How can a small helical protein hold a surface that mixes greasy side chains with charged groups and exposed loop backbone? This site on the bacterial toxin CcdB poses that problem: a binder must cover the hydrocarbon without leaving polar groups buried and unpaired. None of these binders has been made or tested, so every structure and binding effect is a prediction.

The target sequence: MAQFDVYENTDQVSRTSVPYLMDVQADLLNKLTTRVVVPLVTVAAMGHSIRPLNPQFEVKGTNVIMSTAELSGVHVRELGAKVGTLKDSRAEIVAALDFLFLGF

The starting minibinder, 68 residues long: SALKAEPEARKQRTLSIVIMVNKLRTAALEKKLKESGSLSDAEKEQERKKLAENIAKTMKIVKEGMAN

This is the structural model for those sequences.
């Protein structure tokens, strides 16, 4: 379980709109029973994209948008299967978090 | 939960969160300025203006992104 790992969303109501959750929690905090995750939302379900707040990525062949303002804490048992990582996109992910918390 | 939201509700939640974070940034600045013993009143007001300008620019970007 590492920062920028991507998990399936197991919630049957939201998984069509929000197929994945991305772990943005620092690796030093891996002993906690909770993770801070950001929803990865389908382009259609997002309906907008604010640069640099909402970067777009591809996960398992699907284009998704990082809905940064909707970050939340979840218990580790609520995470689905790991499907990959976005660590190579770290610069864009950190810029989105910085924009949310510190502005332009 | 928030993950079930329709696109318009997601926009409103994004706006609400950005507004809330900016209120927290303002309160954090005021606490820092209250605890500062070395800044003049003019220097403190300059810091408030800098944050206000950053917030205004941020809100403009967010609102323009939501209008499209």
């Amino acid at each position: 379980m590492a920062q920028f790992d991507v998990y399936e969303n197991t919630d049957q109501v939201s998984r069509t709109s929000v197929p994945y959750l991305m772990d943005v929690q620092a690796d030093l905090l891996n002993k906690l029973t909770t993770r801070v995750v950001v929803p990865l939302v389908t382009v259609a379900a997002m309906g907008h994209s604010i640069r640099p707040l909402n970067p777009q990525f591809e996960v398992k062949g699907t284009n998704v948008i990082m809905s940064t303002a909707e970050l939340s804490g979840v218990h580790v048992r609520e995470l689905g299967a790991k499907v990959g990582t976005l660590k190579d996109s770290r610069a864009e992910i950190v810029a989105a978090l910085d924009f949310l918390f510190l502005g332009f | 939960s928030a993950l079930k939201a329709e696109p318009e509700a997601r926009k409103q939640r994004t706006l609400s969160i950005v507004i809330m974070v900016n209120k927290l940034r303002t309160a954090a600045l005021e606490k820092k300025l209250k605890e500062s013993g070395s800044l003049s009143d003019a220097e403190k007001e300059q810091e408030r203006k800098k944050l206000a300008e950053n917030i205004a620019k941020t809100m403009k970007i967010v609102k323009e992104g939501m209008a499209n």

Each variant is built on the best design so far and compared with it. Substitutions are always in the binder, and they carry forward only where stated.

Q: If you tried I61M, what outcome for binding would you anticipate?

A: A predicted decline. Binder Ile61, in helix 2, rests against target Phe99 and Phe104, whereas the methionine variant cannot be placed reliably. A branched, less flexible side chain may suit these rings better.

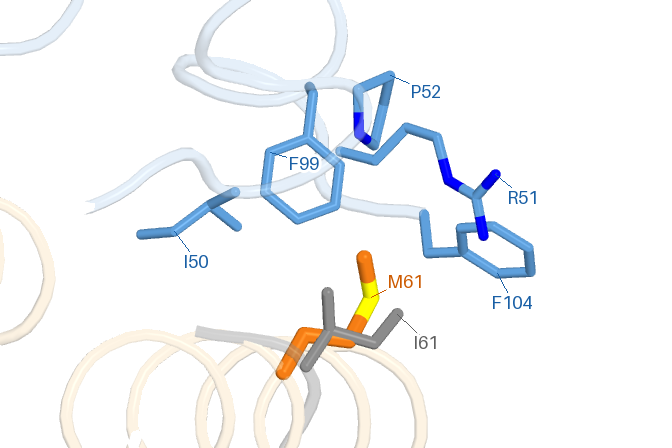
I61M overlaid on the earlier pose near target Phe99 and Phe104, with the old side chain gray, the new one orange and target residues blue. The close-ups each come from a single predicted structure, whose polar contacts are dashed; the discussion ignores those that don't recur across predictions.

Q: Tell me if R10N with T14L compromises binding.

A: Yes, predicted binding suffers. In helix 1, binder Arg10 forms a salt bridge with target Glu70, hydrogen-bonds to the Ala45 backbone and lies against Met46. Binder Thr14 touches target Ala69. The variant's pose is uncertain. Short, neutral asparagine probably cannot replace arginine, though leucine may share the blame.

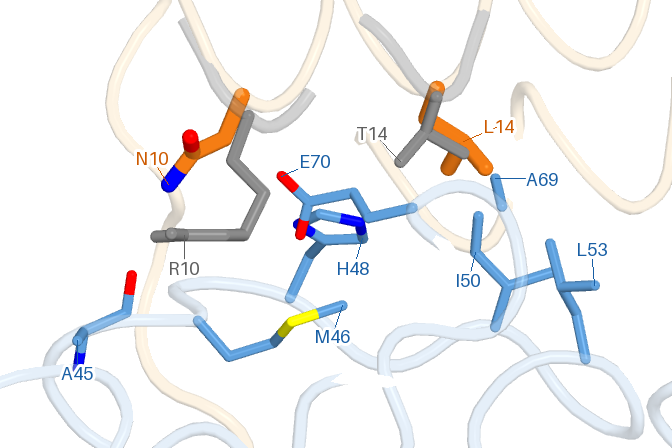
R10N and T14L overlaid on the earlier pose near target Ala45, Met46, Ala69 and Glu70.

Q: True or false: R10K would boost affinity.

A: False; predicted affinity goes down, and no dependable pose emerges. Lysine keeps the positive charge, which suggests that arginine's flat guanidinium group matters for engaging target Glu70 and Ala45 together.

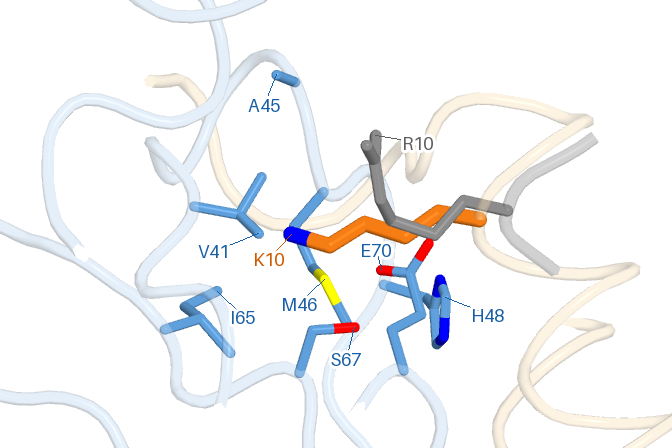
R10K overlaid on the earlier pose near target Ala45, Met46 and Glu70.

Q: Is the variant with R10I and K57H expected to keep, gain or lose binding?

A: It is expected to lose binding. Isoleucine cannot pair with target Glu70, and histidine replaces a helix 2 lysine that leans on target Phe104. The modelled placement is unreliable, and the effects cannot be separated.

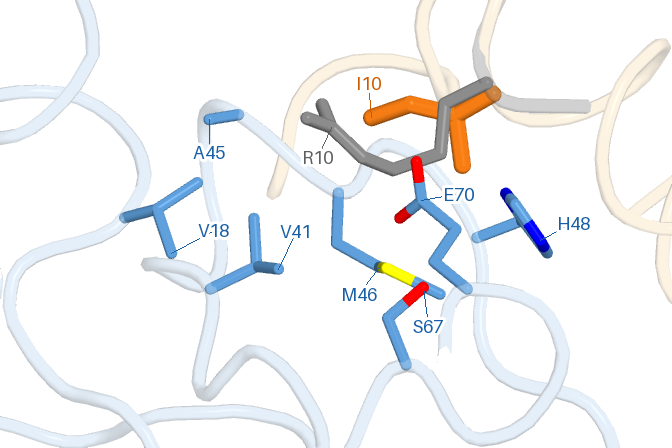
R10I overlaid on the earlier pose near target Ala45, Met46 and Glu70.

Q: If you tried I17T with T58V, what would you anticipate?

A: A large predicted improvement, and both carry forward. Binder Thr17, in helix 1, keeps isoleucine's contact with target Ala69 and adds a hydrogen bond to its backbone. Binder Val58, in helix 2, still sits against target Phe99 and Gly103 but gives up threonine's bond to the Phe104 backbone. Binder Lys57 and Ile61 also leave Phe104, while binder Asn54 moves its hydrogen bond from that residue's backbone to target Gly103. Each substitution plausibly matches the local polarity better, but neither can be credited alone.

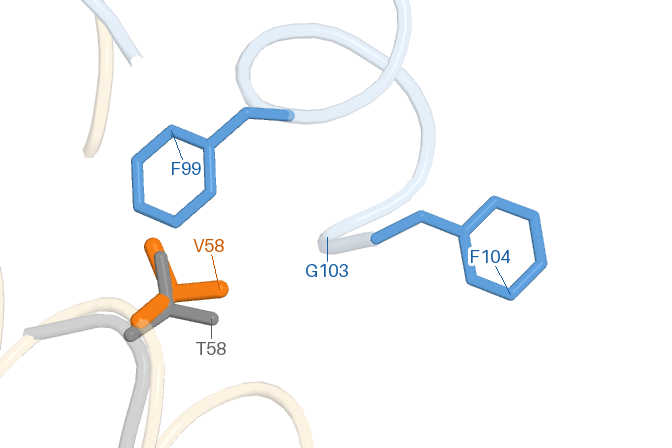
T58V beside target Phe99, Gly103 and Phe104.

Q: Tell me if R10I with R25L compromises binding.

A: Yes, severely, according to the prediction. Binder Arg25, in helix 1, touches target Leu102 and hydrogen-bonds to its backbone. Hydrocarbon side chains can supply neither that bond nor the polar links of binder Arg10, which may be why no clear pose is found.

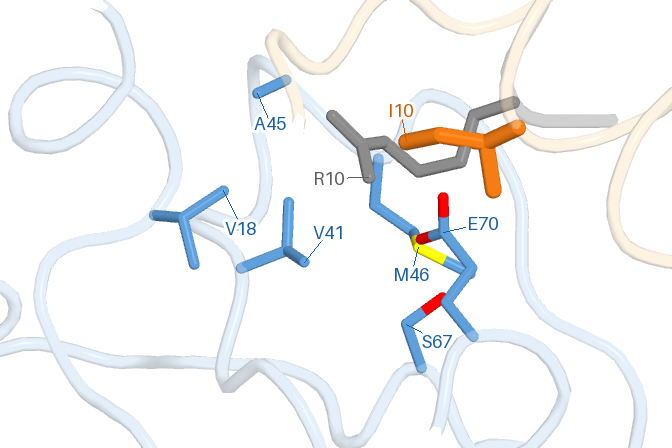
R10I near target Val41, Ala45, Met46 and Glu70.

Q: True or false: K57R with M66L would boost affinity.

A: True, predicted affinity goes up, and both helix 2 substitutions are kept. Binder Lys57 has no steady partner at this stage, whereas arginine hydrogen-bonds to the backbone of target Gly103. Binder Leu66 retains methionine's contact with target Ile50 and adds His48. Either addition could account for the gain.

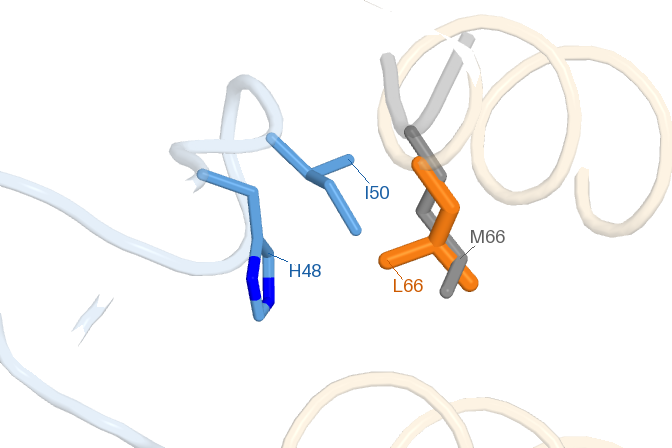
M66L beside target His48 and Ile50.

Q: I would like to learn whether L3I with V21W keeps, gains or loses binding.

A: It is predicted to gain, and both helix 1 substitutions carry forward. Binder Trp21 meets target Leu100 and Phe101 just as valine does, perhaps covering them more fully with its broad ring. Binder Ile3 loses leucine's contact with target Pro39. Elsewhere, binder Thr14 gains contact with target His48, and binder Thr17 loses its hydrogen bond to target Ala69. The contacts do not settle which substitution helps.

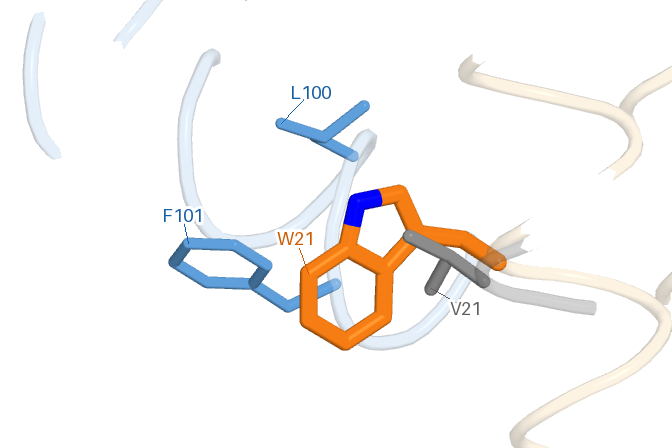
V21W beside target Leu100 and Phe101.

Q: What outcome would you anticipate from P7I?

A: A predicted improvement, so it joins the best design so far. Binder Pro7, in helix 1, only grazes target residues 44 to 47, while isoleucine settles against Met46 and Gly47. Binder Ile3 now reaches target Ala45, although binder Thr14 lets go of target His48. Fuller nonpolar contact probably helps, as may removing a proline from a helix.

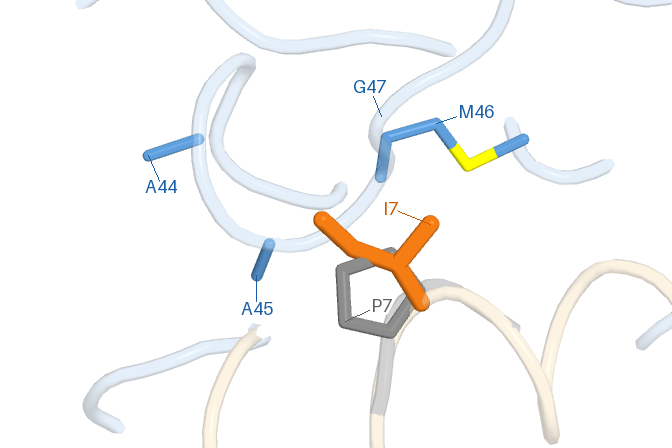
P7I beside target Ala44, Ala45, Met46 and Gly47.

Q: Tell me if I3V with R10D compromises binding.

A: Yes, computed binding falls sharply, with no trustworthy pose. Valine shortens the side chain touching target Ala45, and aspartate puts a negative charge where arginine pairs with target Glu70. Repulsion is a likely contributor.

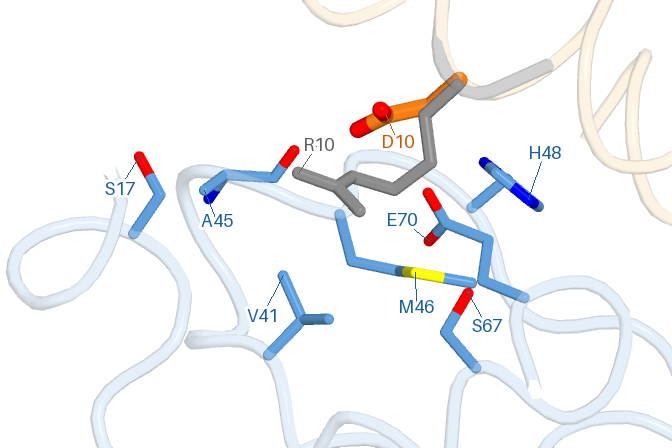
R10D overlaid on the earlier pose near target Ala45, Met46 and Glu70.

Q: True or false: G65L would boost affinity.

A: False; predicted affinity drops steeply. Binder Gly65, in helix 2, just brushes target His48 and Ile50. There may be no room for leucine beside this loop, though the variant's pose is too uncertain to confirm a clash.

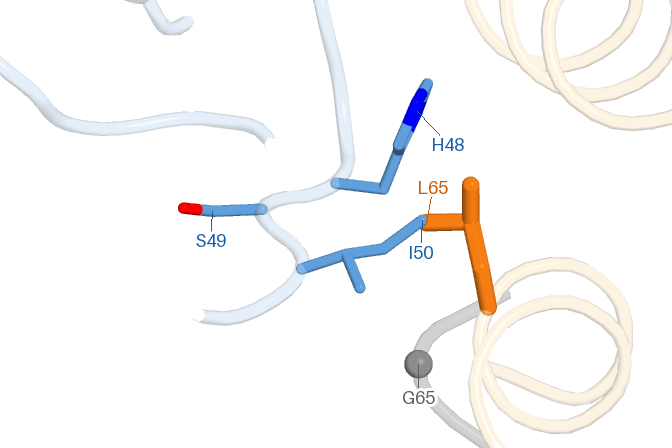
G65L overlaid on the earlier pose near target His48, Ser49 and Ile50.

Q: Should we expect T17R with N54S to keep, gain or lose binding?

A: It is expected to keep about the same binding, and neither substitution is adopted. Binder Arg17 extends beyond threonine's contact with target Ala69, hydrogen-bonding to the backbone of Ala69, Glu70 and Leu71. Binder Ser54, in helix 2, loses asparagine's bond to target Gly103. The gain and loss may cancel.

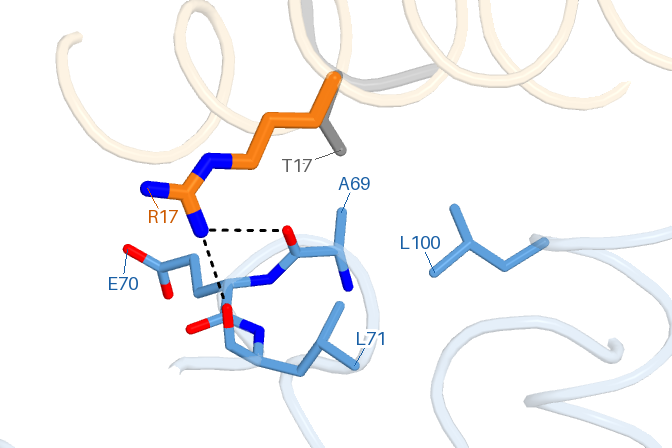
T17R beside target Ala69, Glu70 and Leu71.

Q: If you tried E6Y with R25Q, what would you anticipate?

A: A large predicted decline. Binder Glu6, in helix 1, hydrogen-bonds to target Ser17, and binder Arg25 to the backbone of target Leu102. Bulky tyrosine and shorter glutamine may miss these partners, but there is no reliable pose to check.

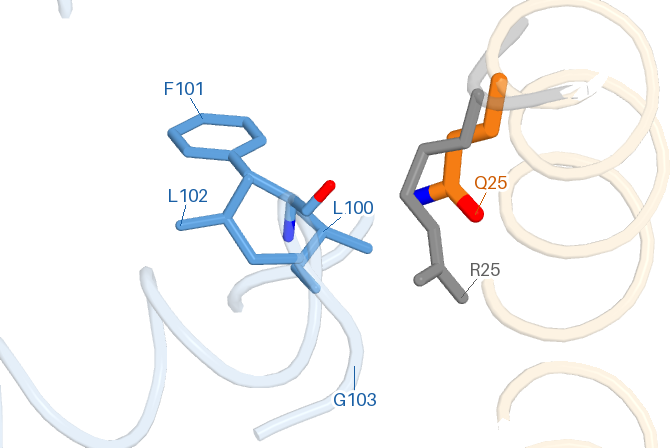
R25Q overlaid on the earlier pose near target Phe101, Leu102 and Gly103.

Q: Tell me if E6D with R10K compromises binding.

A: Yes, predicted binding weakens, although both charges are preserved. Binder Asp6 no longer holds target Ser17. Binder Lys10 keeps the salt bridge to target Glu70 and contact with Met46, but loses Val41 and the Ala45 hydrogen bond. Binder Ile3 and Ile7 also slip off target Ala45 and Met46, respectively. Reach and shape appear to matter alongside charge.

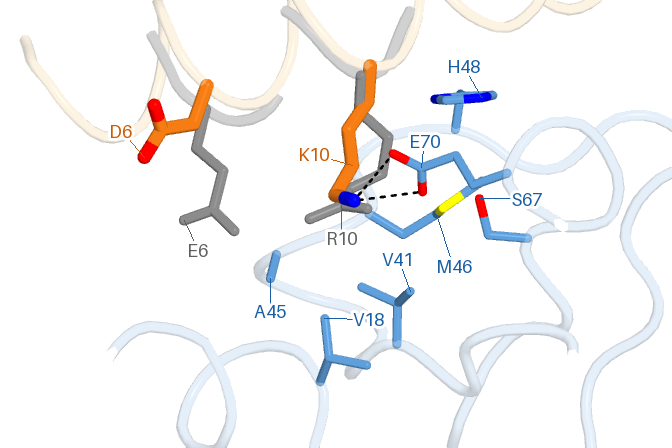
R10K and E6D near target Val41, Ala45, Met46 and Glu70.

Q: True or false: W21F with L66F would boost affinity.

A: False; predicted affinity stays about level, and neither is kept. Binder Phe21 covers target Leu100 and Phe101 as tryptophan does. Binder Phe66 keeps leucine's contacts with target His48 and Ile50 and adds a hydrogen bond from its own backbone to His48. Binder Val62 gains target Ile50, but binder Ile7 and Lys11 lose target Met46 and His48, respectively, so the changes may balance.

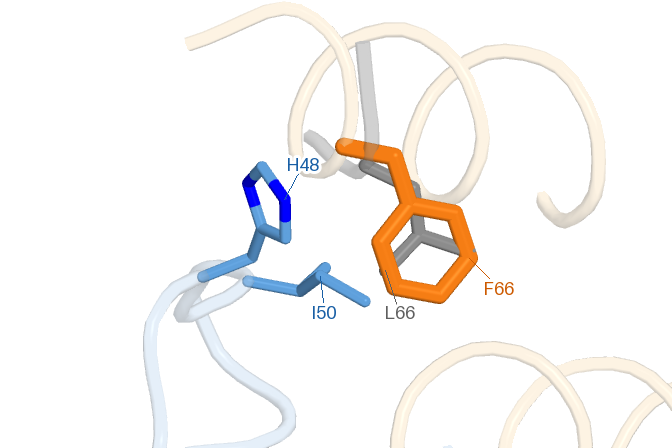
L66F beside target His48 and Ile50.

Q: Is the E6R variant expected to keep, gain or lose binding?

A: It is expected to lose binding. Arginine finds no steady partner to replace glutamate's bond with target Ser17, and binder Ile3 loses target Ala45. That bond may help seat the start of helix 1.

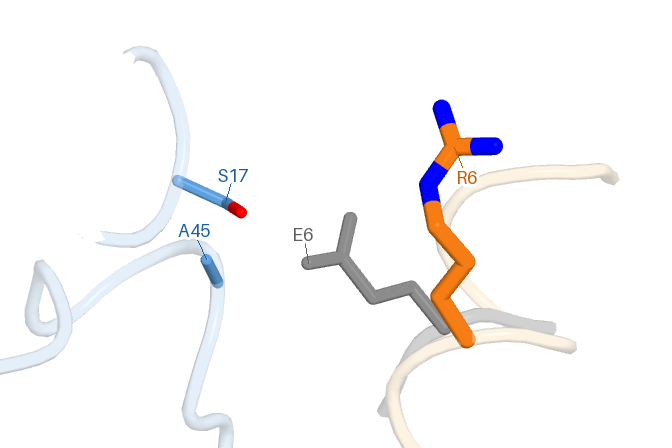
E6R near target Ser17 and Ala45.

Q: If you tried E6M with T14M, what would you anticipate?

A: A predicted decline. Binder Met6 touches target Ser17 and Ala45 without glutamate's hydrogen bond, and binder Met14 reaches beyond target Ala69 to Met46 and Ile50. The backbone of binder Leu66 gains a bond to target His48, while binder Ile7 and Lys11 lose target Met46 and His48, respectively. The new contacts apparently do not repay the losses.

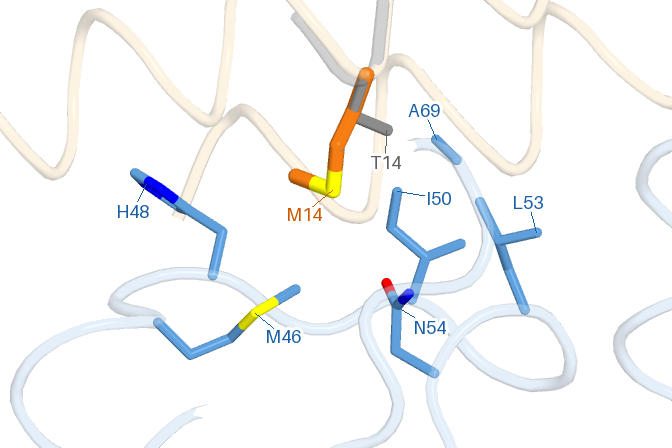
T14M beside target Met46, Ile50 and Ala69.

Q: Tell me if T14Y compromises binding.

A: Yes, modelled binding is far weaker. Where threonine touches only target Ala69, tyrosine also meets target Met46, Leu53 and Glu70, and hydrogen-bonds to target Asn54, Ser67 and the Thr68 backbone. Binder Ile7 loses target Met46. These contacts alone do not explain so large a decline; the ring may crowd the interface.

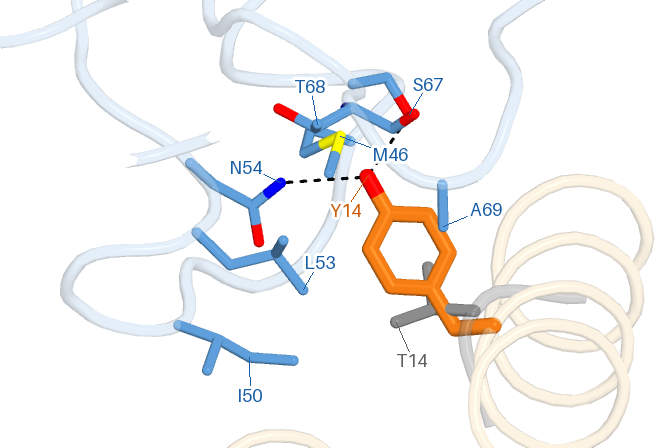
T14Y among target Met46, Leu53, Asn54, Ser67, Thr68 and Ala69.

Q: True or false: E6L with V62A would boost affinity.

A: False; predicted affinity falls sharply, and the pose is uncertain. Leucine's side chain cannot hydrogen-bond to target Ser17, and alanine trims a helix 2 valine that rests on target Phe99. Either loss could contribute.

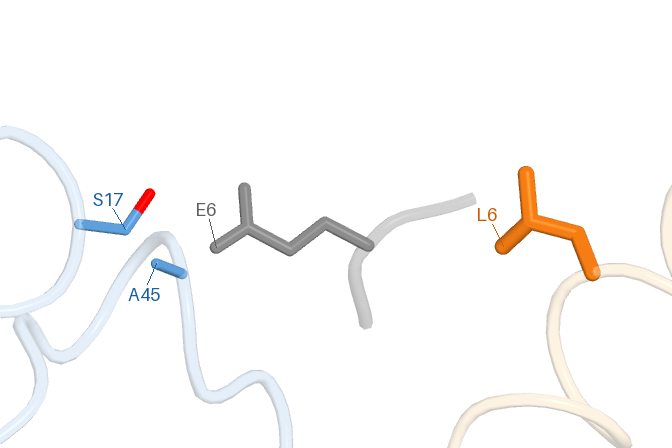
E6L overlaid on the earlier pose near target Ser17 and Ala45.

The best design overall carries L3I, P7I, I17T, V21W, K57R, T58V and M66L. Its interface is modelled with confidence, and it is predicted to bind far better than the start.

Its sequence: SAIKAEIEARKQRTLSTVIMWNKLRTAALEKKLKESGSLSDAEKEQERKKLAENIARVMKIVKEGLAN

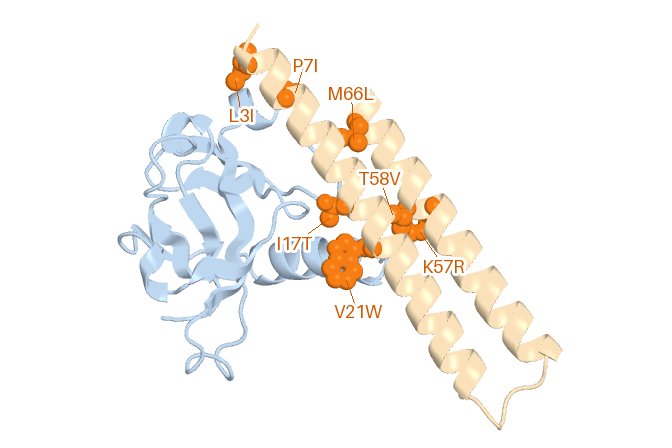
The whole final complex, with the target pale blue, the binder pale orange and side chains that differ from the start as orange spheres.

Q: What does this target want from a binder?

A: The predictions favor polar side chains with enough reach. The clearest is binder Arg10, which engages target Glu70 and the Ala45 backbone and which even lysine does not replace. Binder Glu6 is preferred opposite target Ser17. Binder Arg25, Asn54 and Arg57 bond to the backbone of target Leu102 or Gly103, though none is varied alone.

They also favor nonpolar cover around those bonds: binder Ile7 on target Met46, an aromatic ring at binder position 21 over target Leu100 and Phe101, branched side chains at binder positions 58, 61 and 62 around target Phe99, and leucine or perhaps phenylalanine at binder position 66 beside target His48 and Ile50.

They argue against replacing binder Arg10 or Glu6, against proline at position 7 or methionine at 61, and against bulk at 14 and 65. Extra contacts alone do not ensure better predicted binding.